User: The target is a Chloroflexota 4a-hydroxytetrahydrobiopterin dehydratase: MSDVLLDHDQVRALLDEAGLTAWKVVENALERTFATEGWPTSLLLTNAIGYICEAAWHHADIHVSYNRVVVHLTTHSAGGITMKDVELARKIEEITMWRPAEGAALSGIQRPFVS

The starting binder is a nanobody: QVQLVESGGGSVQAGGSLRLSCAASGNNVYDYRMGWFRQAPGKEREGVAALSRLLGNTYYADSVKGRFTVSLDNAKNTVYLQMNSLKPEDTALYYCAALRLASIKRKDKFEGYKYWGQGTQVTVSA

Modelled complex:
């Protein structure tokens, strides 16, 4: 059931449902481009995404550049985008873009980081 | 294949609170969008609140933002609508509805629902 192929209108509606405004449909995949503050941040982000994908047992194509990480999610066995891709995209975004709340004990990073 | 039963309706004075419950059976609603709707006499049914547990977002009609809260107890397969600061214009028959996430085709959060409860009456007196 989760391997049911979604058409592009369904995918866009689901991205909106999940609040995934930085993700878009590119051909048969979901794409997210993260801007980073340099190579160490790009590697840290890639490792975090890799961990999430492994835990989910659904894997992304990840392109790492000096100041950018591009993630593609697709379900090869279905030939396109399924709910697996949408669910994983939400989890990736949730974890990578998490920041401490205003007024929390954690102050969070005070300089540009990942976007 | 989902049956929905609302409860918790009743009469309350303006400013009061009520909590509606929607018990789901036949299927777990973890991968559904759950919605609350209402219909006042002589008016069209309107969306009130929606929640998708799997995708994590909640949505509210402007008329209820800040006063109503939708939530889901996944273990009990039950959706709640906490209604605070009730007004006479909130008087309506309230419905619970469900739609599988994989069946969503449009961005409107109050469109396309397939499964409906029979409703519970909420009456708010001045």

How does it sit on the target?

Reply: All structures and binding outcomes here are computed, not measured. Numbering is sequential along each chain, not an antibody scheme.

The binder covers a mostly helical patch around target Glu17. Binder Arg33 in CDR1 and Lys109 in CDR3 form salt bridges with that glutamate, and Lys109 also pairs with target Asp16. CDR2 lies against target Glu17, Ala18, Glu87 and Arg90, while CDR3 follows the target helix from Gln10 to Glu17.

User: Is the binder replacement Ala102Tyr an improvement over the start?

Reply: No, it is predicted to be a large step backward. Binder Ala102 in CDR3 hydrogen-bonds to target Gln10 through its backbone. A bulky ring may be hard to accommodate in this version of the loop, but the variant has no reliable bound model to confirm that.

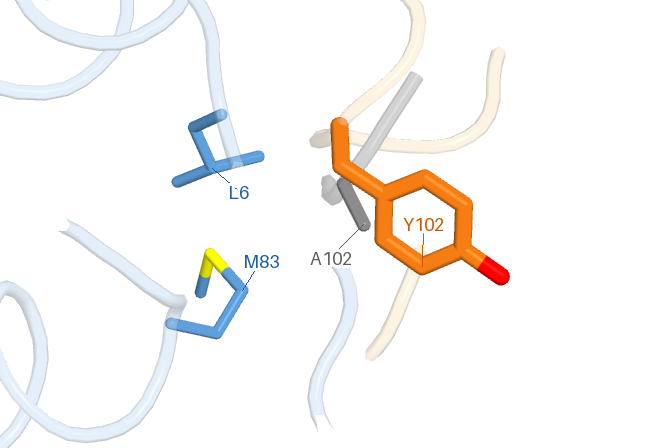
Ala102Tyr near target Leu6 and Met83, with the old side chain gray, the new one orange and target residues blue. Dashes in these pictures mark polar contacts in a single prediction; the description keeps to bonds found in a majority of the models.

User: True or false: with Ser103Leu+Ile104Val+Lys105Arg+Arg106Ser, the binder no longer binds as well as the start.

Reply: False; predicted binding improves, making this the best design so far. Binder Arg105 still lies against target Gln10 and adds a salt bridge to target Asp7, plausibly through arginine's longer reach. The smaller Val104 keeps target Leu14 but gives up Ala13 and Glu17, while binder positions 103 and 106 remain marginal contacts. Elsewhere, binder Leu101 gains target Leu14, and Lys109 loses its bridge to target Glu17. No single replacement can take the credit.

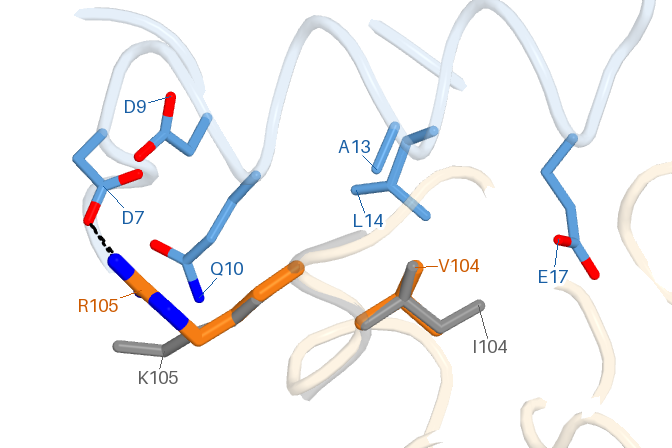
Ile104Val and Lys105Arg with target Asp7, Gln10, Ala13, Leu14 and Glu17.

User: On this new design, does Ala102Tyr sacrifice binding strength?

Reply: No, predicted strength is about the same. Binder Tyr102 keeps the backbone bond to target Gln10 and reaches target Met1, while binder Leu101 loses target Glu17. Tolerance for tyrosine apparently depends on the surrounding loop. Alanine stays.

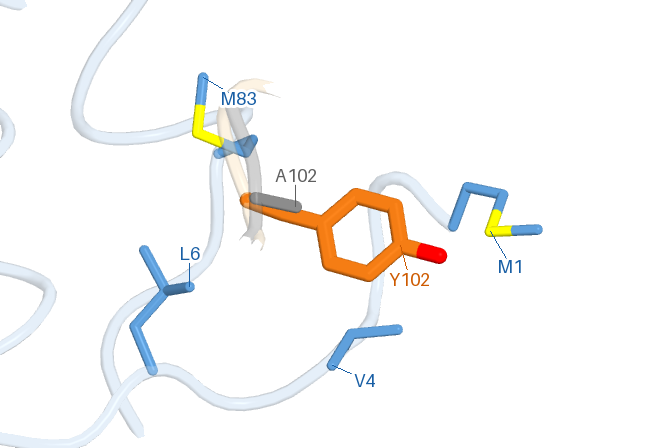
Ala102Tyr with target Met1, Val4, Leu6 and Met83.

User: Arg33Asn+Leu55Gly+Ala102Met+Arg105Thr: keep or toss?

Reply: Toss; computed binding is far worse. No convincing complex emerges. The trial removes the charges that pair with target Glu17 and Asp7, along with the leucine resting on target Glu17, Ala18 and Arg90. Any of these losses could matter, as could the new methionine.

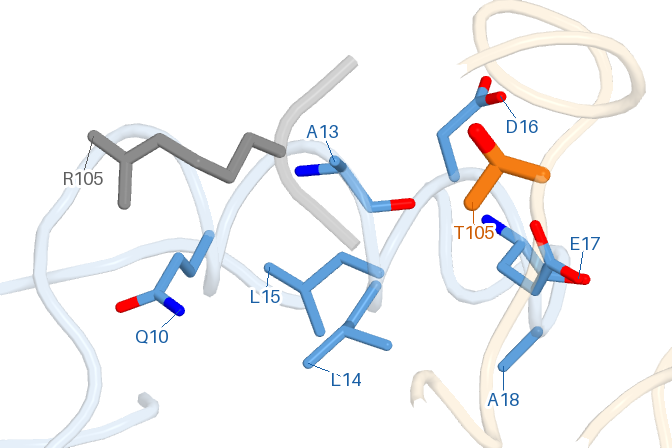
Arg105Thr, overlaid on the earlier design's pose, with target Gln10 and Ala13 through Ala18.

User: Would Ala102Pro+Val104Ile+Arg105Lys+Lys107Arg strengthen the grip?

Reply: No, the predicted grip is much weaker. The variant cannot be placed reliably. Proline lacks a backbone NH and restricts the loop just where it bonds to target Gln10, and reverting binder Arg105 may cost the bridge to target Asp7. Both explanations are inferences.

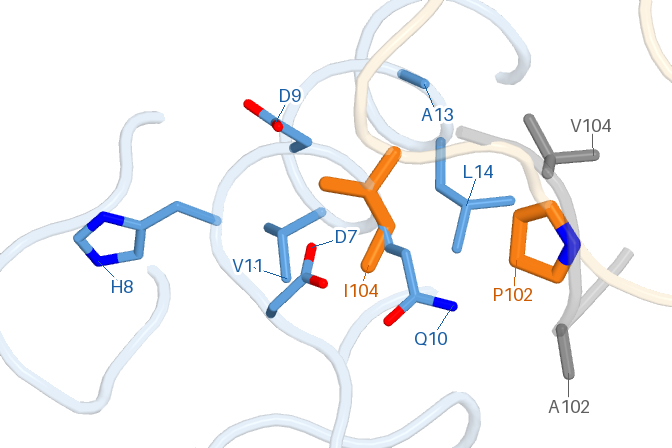
Ala102Pro and Val104Ile, overlaid on the earlier design's pose, near target Asp7, Gln10, Ala13 and Leu14.

User: I'm deciding whether to order Arg33Ser+Ser52Ala+Tyr59Glu+Leu103Tyr. Does it bind better or worse than the best design so far?

Reply: Worse; expected binding drops sharply. Binder Arg33, Ser52 and Tyr59 all engage target Glu17 beforehand. Removing a positive charge and adding a negative one near that glutamate is probably unfavorable, though the variant's own contacts are uncertain.

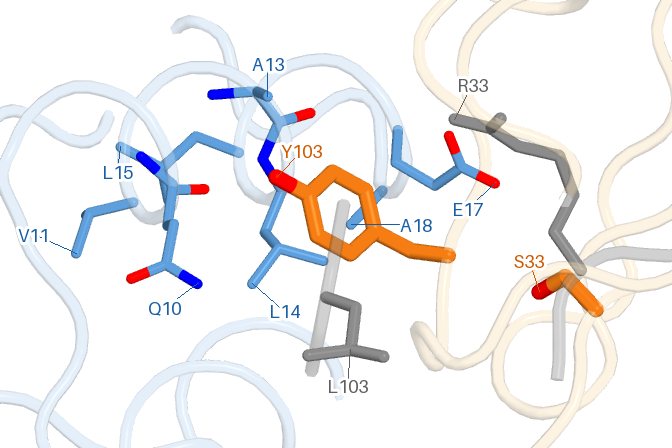
Leu103Tyr and Arg33Ser, overlaid on the earlier design's pose, near target Gln10, Leu14 and Glu17.

User: Is Ser106Gly an improvement?

Reply: No, it is a large predicted setback. Either residue only grazes target Ala13, yet packing disappears elsewhere: binder Ser52 and Leu101 lose target Glu17, and binder Lys107 loses target Asp16. Glycine's flexibility may unsettle CDR3, which would let a peripheral residue influence the wider interface.

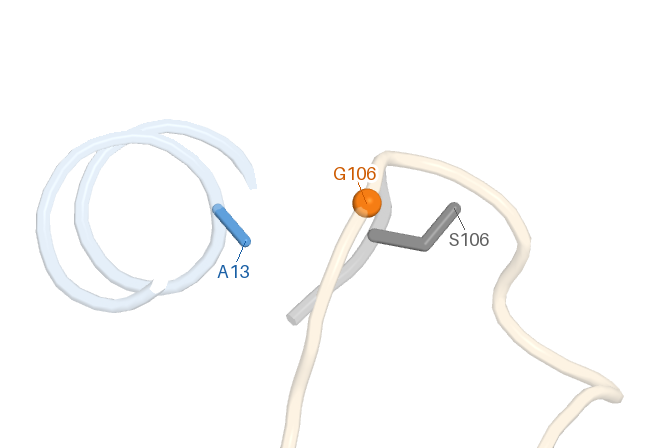
Ser106Gly beside target Ala13.

User: True or false: with Lys109Leu, the binder no longer binds as well as the best design so far.

Reply: True, it is predicted to bind far less well. Leucine still touches target Glu17 but cannot form lysine's salt bridge with target Asp16. Binder Ser52, Leu55 and Leu101 also lose some packing, although Leu54 gains target Met83. This acidic stretch seems to need a positive partner.

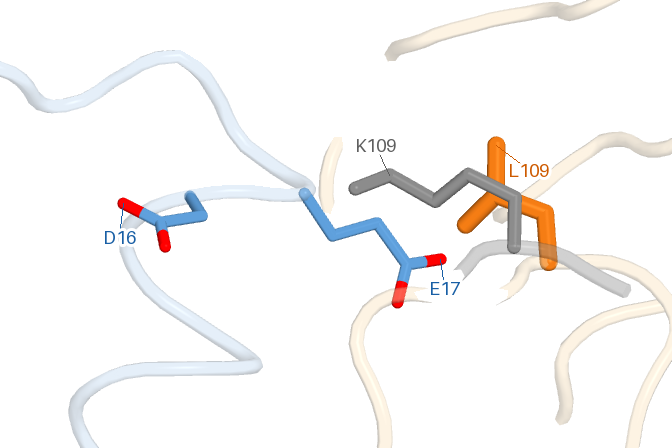
Lys109Leu with target Asp16 and Glu17.

User: Does Arg33Ser alone sacrifice binding strength?

Reply: Yes, a great deal of predicted strength is lost. No trustworthy bound arrangement remains. Serine is short and neutral, so it cannot reproduce the salt bridge with target Glu17. That loss could also suffice to explain the earlier trials that replace binder Arg33.

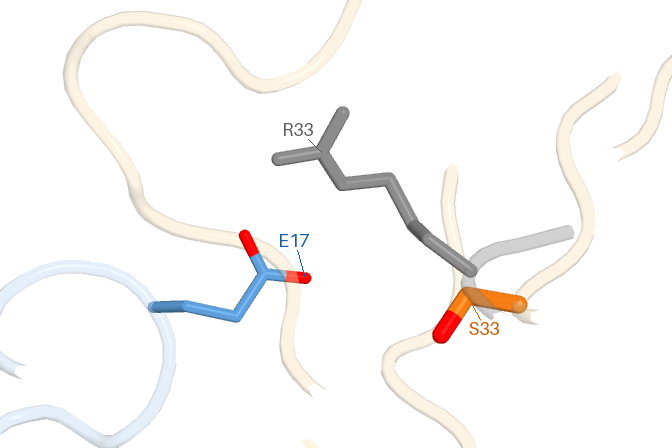
Arg33Ser, overlaid on the earlier design's pose, with target Glu17.

User: Val104Ile+Arg105Lys+Ser106Thr+Lys109Arg: keep or toss?

Reply: Toss; modelled binding worsens greatly. Binder positions 104, 106 and 109 keep their contacts, but Lys105 loses the bridge to target Asp7 and only brushes target Asp9, Gln10 and Ala13. Binder Ser52 and Leu101 also slip off target Glu17. This suggests that arginine matters at 105, without isolating it.

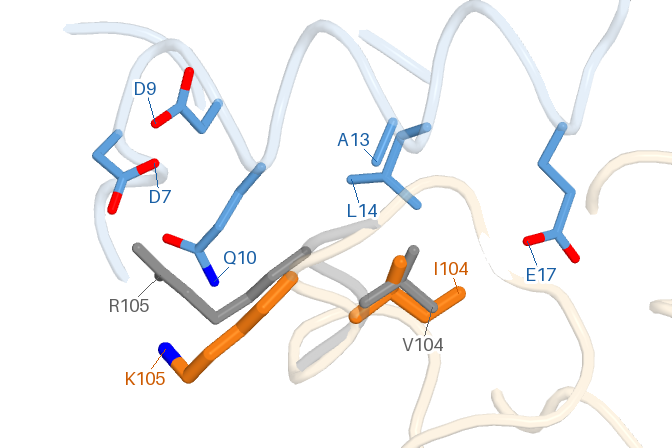
Arg105Lys and Val104Ile with target Asp7, Asp9, Gln10, Ala13 and Leu14.

User: Would Leu55Thr strengthen the grip?

Reply: No, it is expected to weaken it severely. Binder Leu55 in CDR2 nestles against target Glu17, Ala18 and Arg90, and even those charged residues offer hydrocarbon stems for packing. Shorter, more polar threonine probably fills that space poorly, though its placement is unresolved.

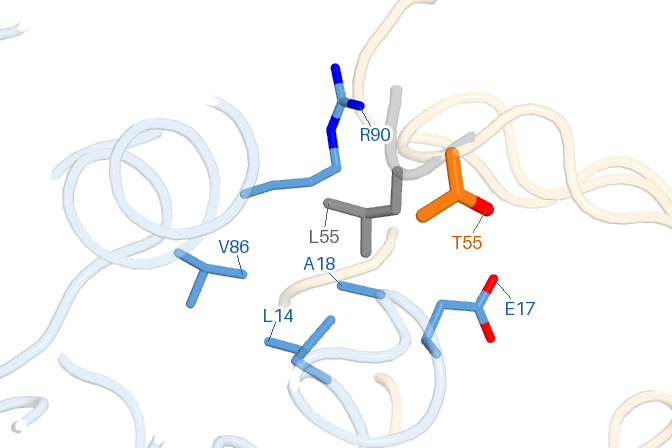
Leu55Thr with target Leu14, Glu17, Ala18, Val86 and Arg90.

User: If I order Leu54Met, should I expect better or worse binding?

Reply: Better; predicted binding improves, and this becomes the best design so far. Binder Leu54 rests on target Glu87, with a backbone hydrogen bond to target Arg90. Methionine packs against both target Met83 and Glu87, perhaps because it is longer and more flexible. Binder Tyr30 also gains a hydrogen bond to target Glu87, while Leu101 loses target Glu17.

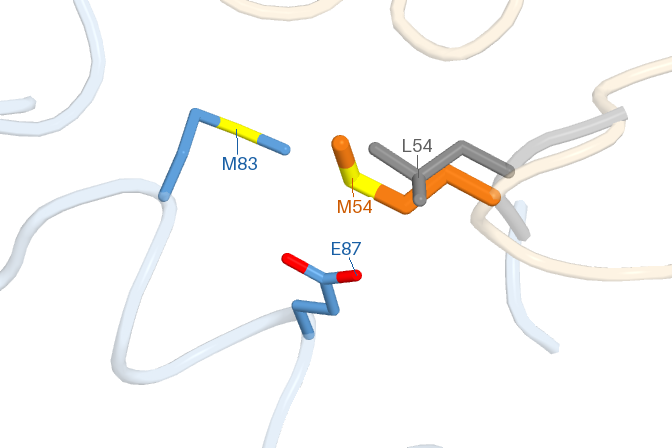
Leu54Met with target Met83 and Glu87.

User: Is Ser52Leu+Leu103Gln+Arg105Asn+Lys109Tyr an improvement on that?

Reply: No, the prediction is a major step backward. There is no dependable complex to inspect. Neutral residues replace the salt-bridge partners of target Asp7 and Asp16, and leucine may crowd target Glu17 where binder Ser52 fits. Their effects cannot be separated.

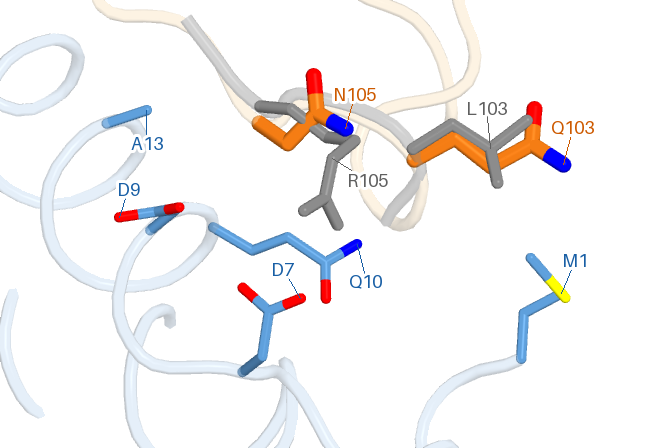
Arg105Asn and Leu103Gln, overlaid on the earlier design's pose, near target Met1, Asp7, Gln10 and Ala13.

User: True or false: Lys107Arg leaves binding weaker than in the best design so far.

Reply: False; it is predicted to bind about as well. Both long, positive side chains lean on target Asp16 from CDR3, and arginine adds no new contact. Lysine stays.

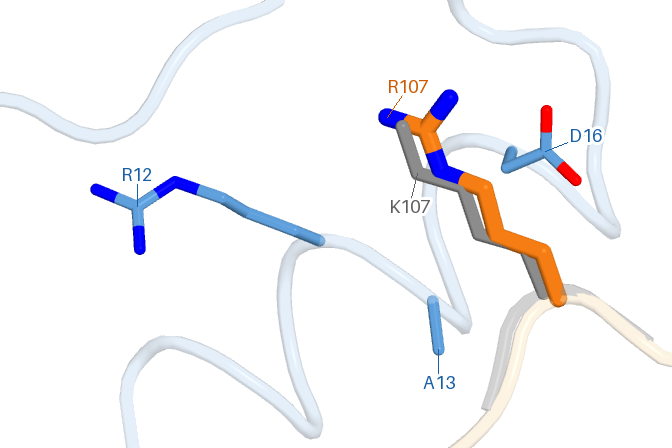
Lys107Arg with target Arg12, Ala13 and Asp16.

User: Does Asn57Ser sacrifice binding strength?

Reply: No, computed strength improves, and the replacement is carried forward. Binder Asn57 in CDR2 hydrogen-bonds to the backbone of target Glu17 and Ala18. Serine keeps only the Glu17 bond but also packs against that residue. A snugger fit may outweigh the lost bond.

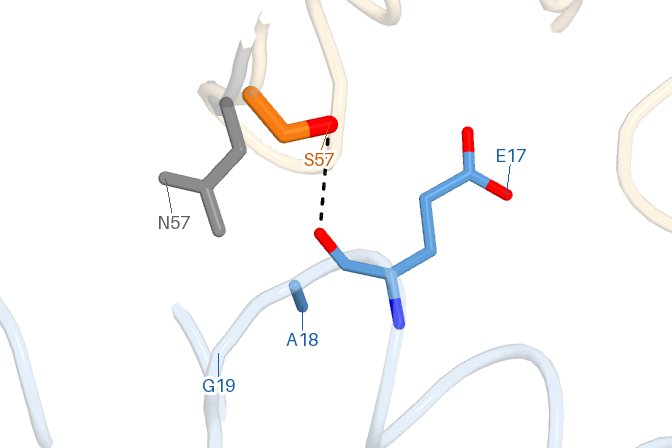
Asn57Ser with target Glu17, Ala18 and Gly19.

User: Ala102Tyr on this updated design: keep or toss?

Reply: Either; predicted binding is essentially unchanged, so alanine stays. Tyrosine preserves the backbone bond to target Gln10 and adds packing against target Met1 and Met83. The contacts don't explain why that brings no gain.

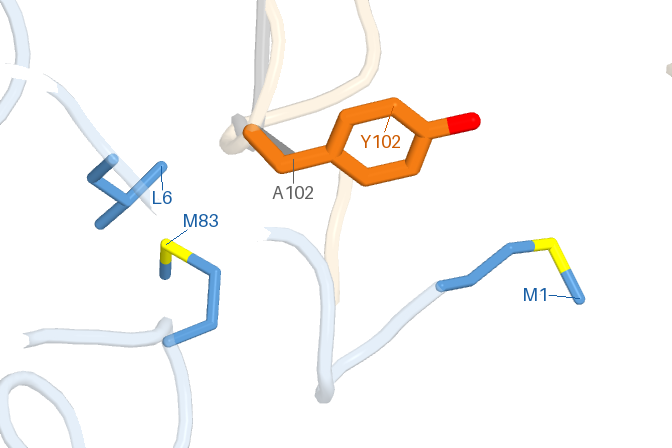
Ala102Tyr with target Met1, Leu6 and Met83.

User: Which design is best overall?

Reply: The one carrying Leu54Met+Asn57Ser+Ser103Leu+Ile104Val+Lys105Arg+Arg106Ser: QVQLVESGGGSVQAGGSLRLSCAASGNNVYDYRMGWFRQAPGKEREGVAALSRMLGSTYYADSVKGRFTVSLDNAKNTVYLQMNSLKPEDTALYYCAALRLALVRSKDKFEGYKYWGQGTQVTVSA

It is predicted to bind far better than the start, with a confidently modelled interface.

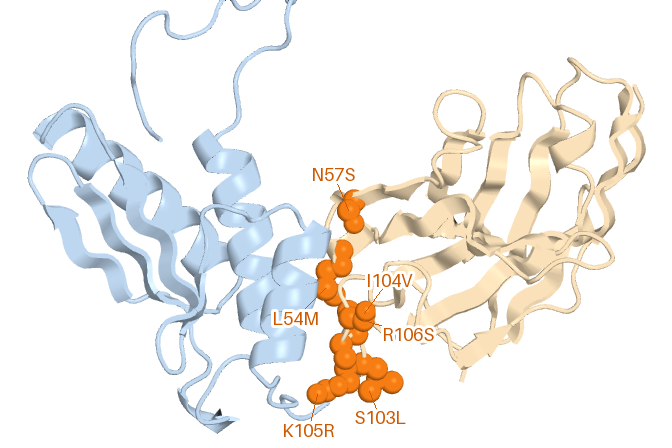
The final complex, with the target pale blue, the binder pale orange and side chains that differ from the start as orange spheres.

User: What does this target want from a binder?

Reply: The predictions favor positive side chains facing its acidic residues: binder Arg33 at target Glu17, binder Lys109 at target Asp16, and binder Arg105 at target Asp7, the last supported only by combined replacements. Lysine and arginine serve equally at binder position 107.

In CDR2, they favor methionine at 54 and leucine at 55 for packing, with a small hydrogen-bonding serine at 57. In CDR3, Leu101 and Val104 cover target Leu14, and alanine suffices at 102, where the backbone holds target Gln10.

They argue against neutralizing the salt bridges, shrinking binder Leu55, or placing glycine at 106 and, less certainly, proline at 102.